A patch of leucines and phenylalanines bordered by aspartates and polar loops poses a double chemical problem: a binder must cover the greasy surface while satisfying the polar groups it takes out of water. This patch belongs to the prenyltransferase and squalene oxidase repeat protein of Rubripirellula lacrimiformis.

Target sequence: MQASLVADTVLALMGIDRYASPQQRPRVAVARKAADEWLATALLVSQQDRLWRLWGLHHLGGDDEIKRSVREDILAAQQSDGGWSETSQRPSDALSTGQTIFMLCRTGTAPDHPAIIRGGDFLLRTQYPDGSWKFESHATPVQPFFDNGDPHGKNQFISVAATAWATSALLQSLPQLD

Starting minibinder, 77 residues: MKKRDKKREEIRHFKKQGREIFEIIGELVEALKAAILSGDSDEKRAKKALKKFMKETKRLYKFARELTKFVREMRKS

In silico complex, binder last:
């Protein structure tokens, strides 16, 4: 997975917000306001950027119209096979699709939404017999290759990430019990 | 036990098991990063962390197969 400044910003703020002491909270509030303003105006280049912007707007209490617009862009990026990719010039992959399903569901999209169903179908069709999902990185690798018998070889860490996101997406898309 | 109650229990089971696997894999990724970033040439520590990561990866793959089987069954009904 290629690093995203948007993702890093949102994750840092959520971590600080979760663990900040009462004495730290006034500084957290200032940083949160600045991040919210930045997230509202950041240039979104990739699917990961769109997803983390929606995530940040949802959890930091952003503008409802901007959240709706970002969600519409995410949904419009769904490809004809039901999957998502990092950019429109790349084929759908399980990492992008899993992240998209998980984050749409966690930010208010219903599990039975047609896009969620179609994305789940993509994941079901592309799973390997051993239970994993394949993902080929288009970014420079950030970690050394480890040969450990994983069928994906040099892309082992990315394939594990794709599998974790795909299973997280399928778990998140299960029907509500109540 | 009603059919709906049985499905609710299965969904809880899958969600709990998924959280446990994801937490363990996350801890192992952090341990691997720490071993690499220490500049430590201690192959024993790095190999031990990698071996445990491989074991948990197999557990993830098995879990994924069980989950997708359940999802396919739910979509038939």
């Amino acid at each position: 997975m290629q690093a995203s400044l948007v993702a890093d910003t949102v994750l840092a703020l959520m971590g600080i917000d979760r663990y900040a002491s009462p004495q730290q909270r006034p500084r957290v509030a200032v940083a949160r306001k600045a991040a919210d303003e930045w997230l509202a105006t950041a240039l979104l280049v990739s699917q990961q950027d769109r997803l983390w912007r929606l995530w940040g707007l949802h959890h930091l209490g952003g503008d409802d119209e901007i959240k709706r617009s970002v969600r519409e862009d995410i949904l419009a990026a769904q490809q004809s096979d039901g999957g998502w990719s990092e950019t429109s010039q790349r084929p759908s992959d399980a990492l992008s699709t899993g992240q998209t399903i998980f984050m749409l569901c966690r930010t208010g999209t219903a599990p039975d939404h047609p896009a969620i169903i179609r994305g789940g179908d993509f994941l079901l069709r592309t799973q390997y017999p051993d239970g994993s999902w394949k993902f080929e990185s288009h970014a420079t690798p950030v970690q050394p290759f480890f040969d450990n018998g994983d069928p994906h070889g040099k892309n082992q860490f990315i394939s594990v990430a794709a599998t974790a996101w795909a299973t997280s997406a399928l778990l998140q898309s299960l029907p509500q019990l109540d | 036990m009603k059919k709906r109650d049985k499905k609710r229990e299965e969904i809880r089971h899958f969600k709990k098991q998924g959280r446990e696997i994801f937490e363990i894999i996350g801890e192992l990724v952090e341990a691997l990063k720490a071993a690499i970033l220490s500049g430590d040439s201690d192959e024993k520590r790095a190999k031990k962390a990698l071996k445990k990561f491989m074991k948990e990866t197999k557990r993830l793959y098995k879990f994924a197969r069980e989950l997708t089987k359940f999802v396919r069954e739910m979509r038939k009904s």

Every structure and binding effect here is predicted by computation, not measured in a laboratory. Mutations are always in the binder. Each design is built from and compared with the working design, the best so far, and its mutations are kept only if it does better.

Would ordering F22R, T57W and R65N give a better binder than the starting one?

Result: No, a worse binder is predicted. On the binder's first helix, F22 lies against target A164, T167, S168 and L171. Arginine gives up that packing and brings positive charge near target R106, probably a double penalty. On the second helix, W57 trades target V160 for D150, while N65 hydrogen-bonds to the target's P129 backbone.

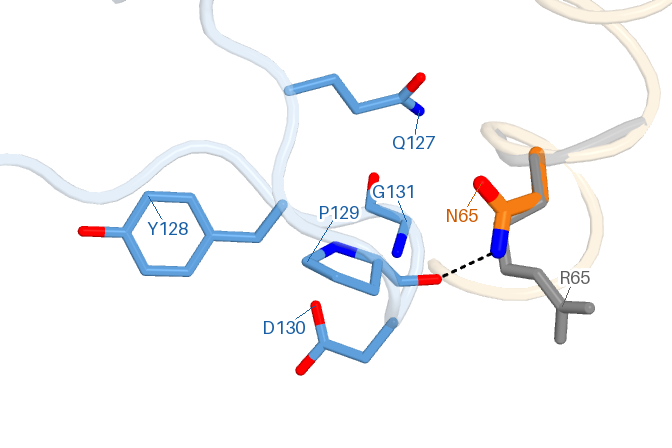
R65N beside target Q127 to G131, with the old side chain gray, the new one orange and target residues blue. In every panel, a dashed line is a polar contact in that particular model; the description keeps to bonds found in a majority of the models.

Say we engineer F22L, K33I and F53W into the binder: gain, loss or no real change?

Result: A predicted gain, making this the working design. Binder L22 keeps target A164 and S168, W53 covers target F157 and V160 as phenylalanine does, and position 33 has no lasting contact either way. The larger ring may bury that hydrophobic spot better, but no mutation can be credited alone.

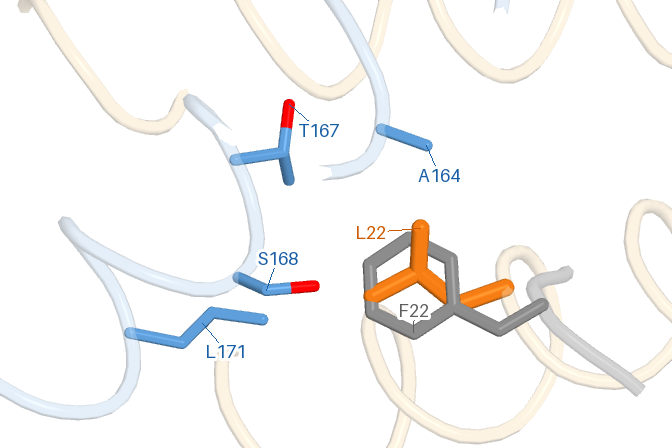
F22L beside target A164, T167, S168 and L171.

Gain, loss or no change from R8Y, L60R and L67E?

Result: A large computed loss. Binder L60 rests on target T163, A164 and T167, whereas arginine only grazes target V160. Binder E67 loses target L170, and Y8 gives up a salt bridge to target D178. Replacing interface leucines with charged side chains, which are costly to strip of water, is the likely problem.

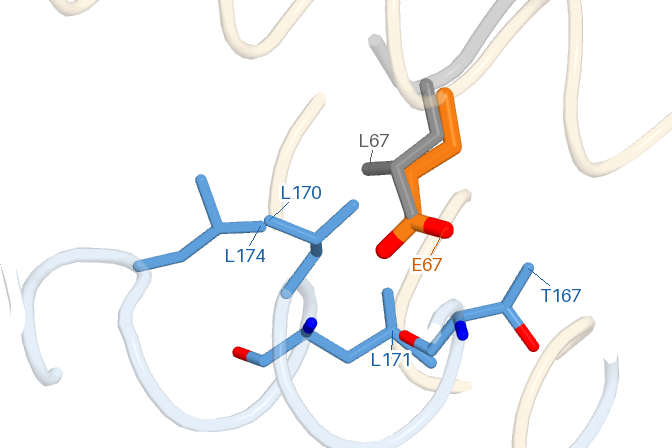
L67E beside target T167, L170, L171 and L174.

Frankly, are I25R, R72K and M74V bad news for binding?

Result: Yes, modelled binding suffers. Binder K72 still touches target L124 but lacks arginine's hydrogen bond to its backbone. V74 stays against target P175, and position 25 still only brushes target V160. The missing bond may matter, though the contacts explain little else.

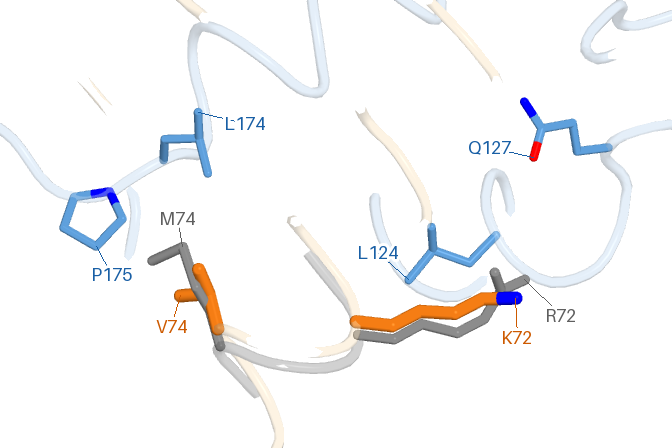
R72K and M74V beside target L124, Q127, L174 and P175.

How do L60V, R65Y and R75K change binding?

Result: They sharply erode predicted binding. The shorter V60 scarcely reaches target T163, and Y65 loses the hydrogen bond to the target's D130 backbone. K75 keeps the salt bridge to target D121 but releases target I117 and G120. Thinner packing at the centre plausibly contributes.

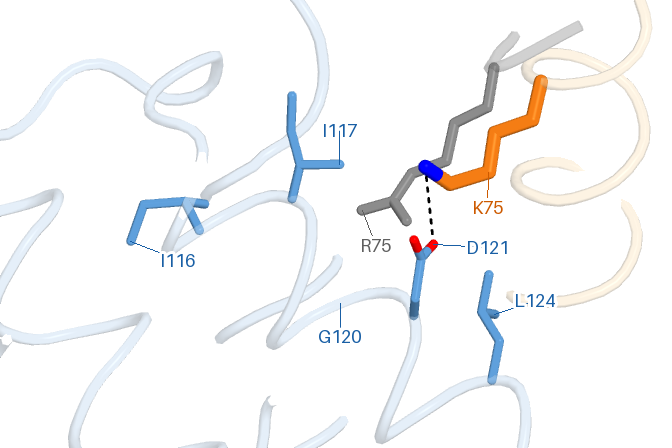
R75K beside target I117, G120, D121 and L124.

Do R8Q, L60D and M74L improve complementarity at the interface?

Result: No, computed binding worsens greatly. Binder D60 holds none of leucine's contacts, the binder shifts, and its W53 leaves target F157. Q8 loses the salt bridge to target D178, while L74 retains target P175. A short, charged side chain seems poorly suited to position 60.

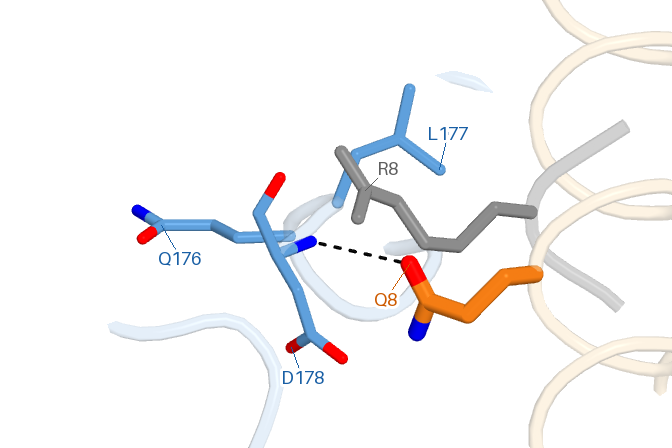
R8Q beside target Q176, L177 and D178.

Would ordering I11L, G18A and L67Q give a better binder than the working design?

Result: No, it is expected to be worse. Binder I11 nestles against target L174, P175 and L177, whereas leucine only skims that region. The polar Q67 loses target L170, and position 18 remains marginal. Poorer hydrophobic packing is a reasonable explanation.

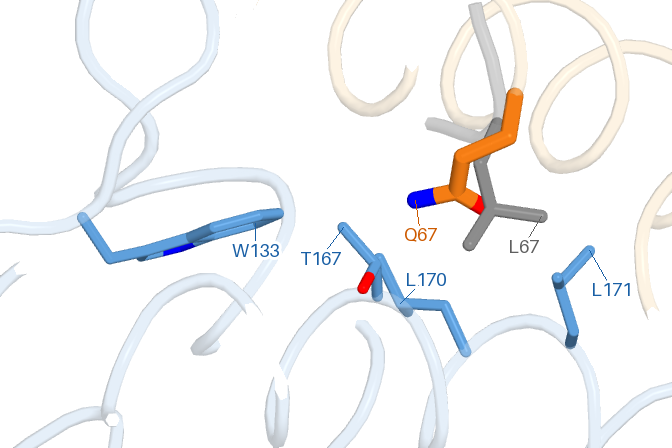
L67Q beside target W133, T167, L170 and L171, with the old binder laid onto the new pose.

Say we introduce G18A, L22F and L50F: gain, loss or no real change?

Result: A predicted loss. Binder F50 finds target F146 and N148, but F22 lacks leucine's contact with target S168, and A18 hardly reaches target L171. Binder L60 also slips off target A164 and T167, suggesting that new contacts at the edge do not repay losses at the centre.

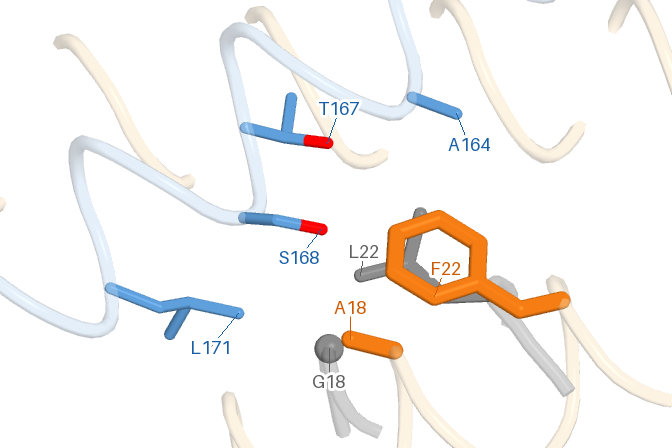
L22F and G18A beside target A164, T167, S168 and L171.

Gain, loss or no change from R8Y, L67Y and R75F?

Result: A large modelled loss. Binder Y67 gains hydrogen bonds to the target backbone at L170 and L174 but leaves target T167. Replacing the arginines removes salt bridges to target D178 and D121. Those lost charge pairs, perhaps with crowding by tyrosine, may outweigh the new bonds.

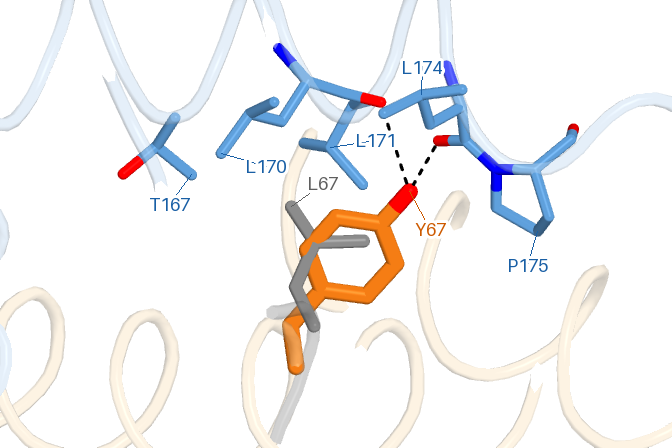
L67Y beside target T167, L170, L171, L174 and P175.

Are T57I, A64S and L67V bad news for binding?

Result: Yes, predicted binding suffers. Binder S64 adds hydrogen bonds to target Q127 and G131, and I57 keeps target V160. However, the shorter V67 no longer reaches target L170, and binder L60 loses target T167. The added polar contacts apparently fail to make up for lost packing.

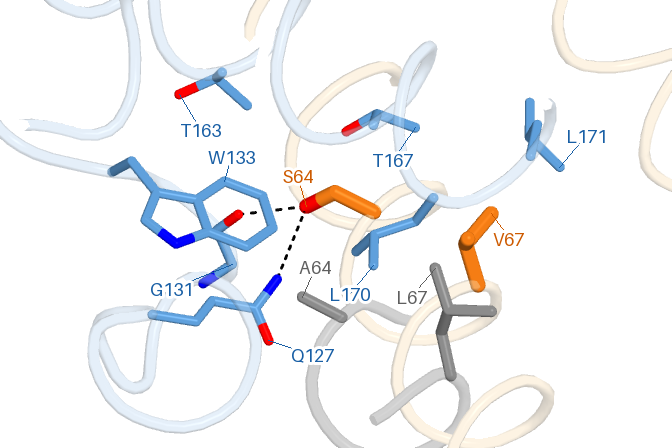
A64S and L67V beside target Q127, G131, T167, L170 and L171.

Briefly, how do W53T, A64Y and L67I change binding?

Result: They severely erode computed binding. The binder cannot be placed reliably, so there are no new contacts to interpret. Possible causes include removing the ring that covers target F157 and V160, and forcing tyrosine into alanine's place near target Q127.

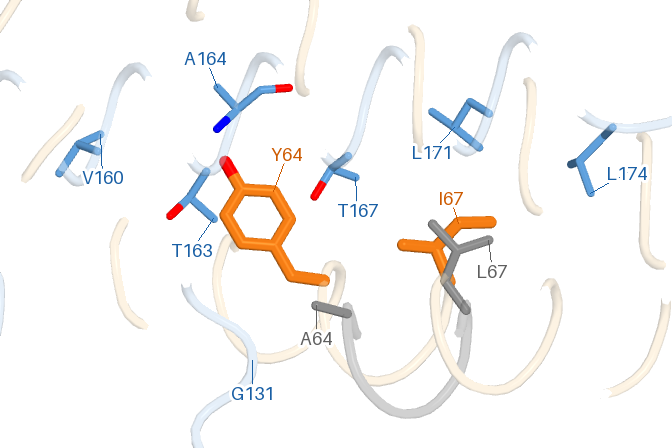
A64Y and L67I with target G131, T163, T167 and L171.

Do L22H, V29L and L50Y improve the fit to the target?

Result: No, modelled binding worsens. The more polar H22 gives up leucine's hold on target A164 and S168, and binder L60 loses target T167. Y50 reaches target F146, seemingly too little compensation, while L29 finds no stable partner.

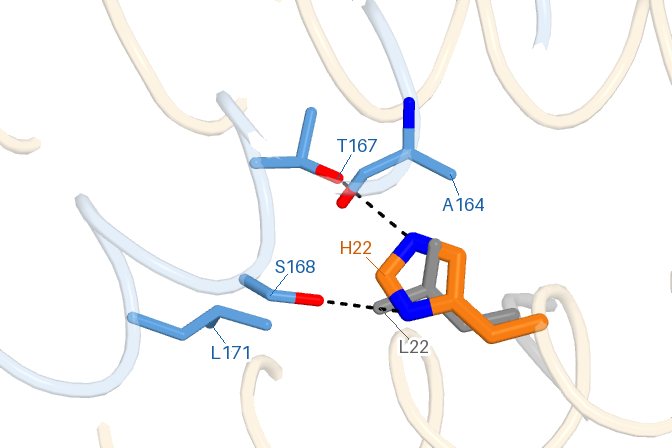
L22H beside target A164, T167, S168 and L171.

Would ordering F14V, K15N and L50K give a better binder?

Result: No, the prediction is a worse one. Binder V14 settles against target L174 and L177, and K50 against target F146, but N15 loses target L174. The binder shifts, with its I11 leaving target L174 and its L22 leaving target A164 and S168. That disturbance of the first helix may explain the decline.

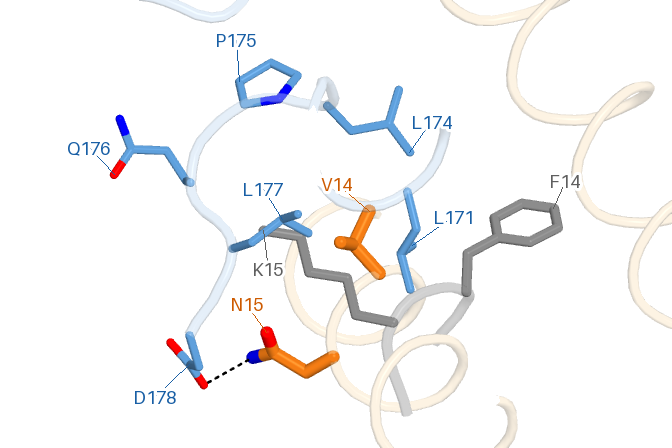
K15N and F14V beside target L171 and L174 to D178.

Say we engineer in L50D, M54Q and R75K: gain, loss or no real change?

Result: A predicted gain, and this becomes the working design. Binder Q54 hydrogen-bonds to target Q156 where methionine has no lasting partner, a plausible but unisolated benefit. D50 stays out of steady contact, and K75 loses target I117 and G120 but keeps the salt bridge to target D121. The earlier large loss involving R75K therefore probably owes more to L60V or R65Y.

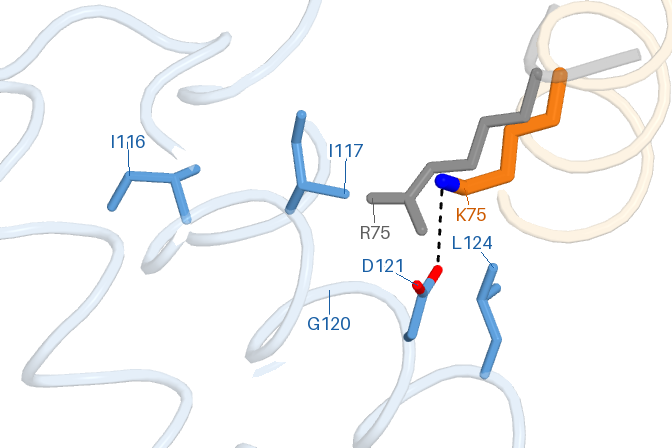
R75K beside target I117, G120, D121 and L124.

Gain, loss or no change from R8N, L22A and Q54H?

Result: A computed loss. Binder A22 appears too short to reach target A164 and S168, and N8 drops the hydrogen bond to the target's L177 backbone. H54 bonds to target N148 instead of Q156. Any of these could contribute.

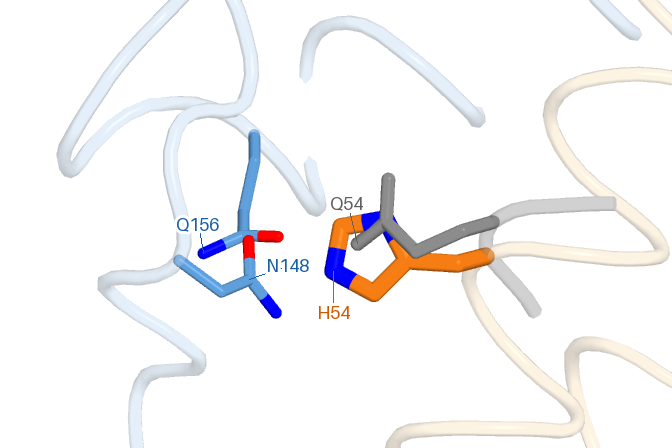
Q54H beside target N148 and Q156.

The best design overall carries F22L, K33I, L50D, F53W, M54Q and R75K. It is predicted to bind better than the start, with a confidently modelled interface.

Final sequence: MKKRDKKREEIRHFKKQGREILEIIGELVEALIAAILSGDSDEKRAKKADKKWQKETKRLYKFARELTKFVREMKKS

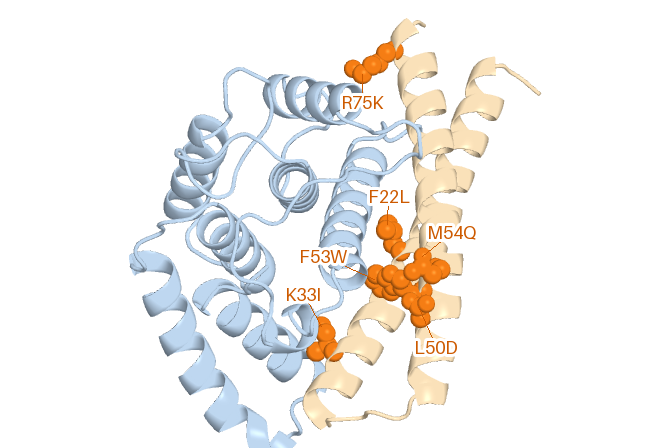
The final complex, with the target pale blue, the binder pale orange and side chains that differ from the start as orange spheres.

What does this target want from a binder? Because mutations come in groups, each preference is an inference. The predictions favor a hydrophobic centre, with binder leucines at 22, 60 and 67 along the target helix from T163 to L171. On either side, they favor binder W53 over target F157 and V160, and binder I11 against the target's L174 to L177 loop.

Around the rim, they favor matched polar partners: binder Q54 for target Q156, R65 and R72 for the target backbone at D130 and L124, R8 for that of target L177, and a positive charge at 75 for target D121. They argue against charge or shorter side chains at the central leucines, bulk at binder 64 or 67, and gaining peripheral contacts at the expense of central packing.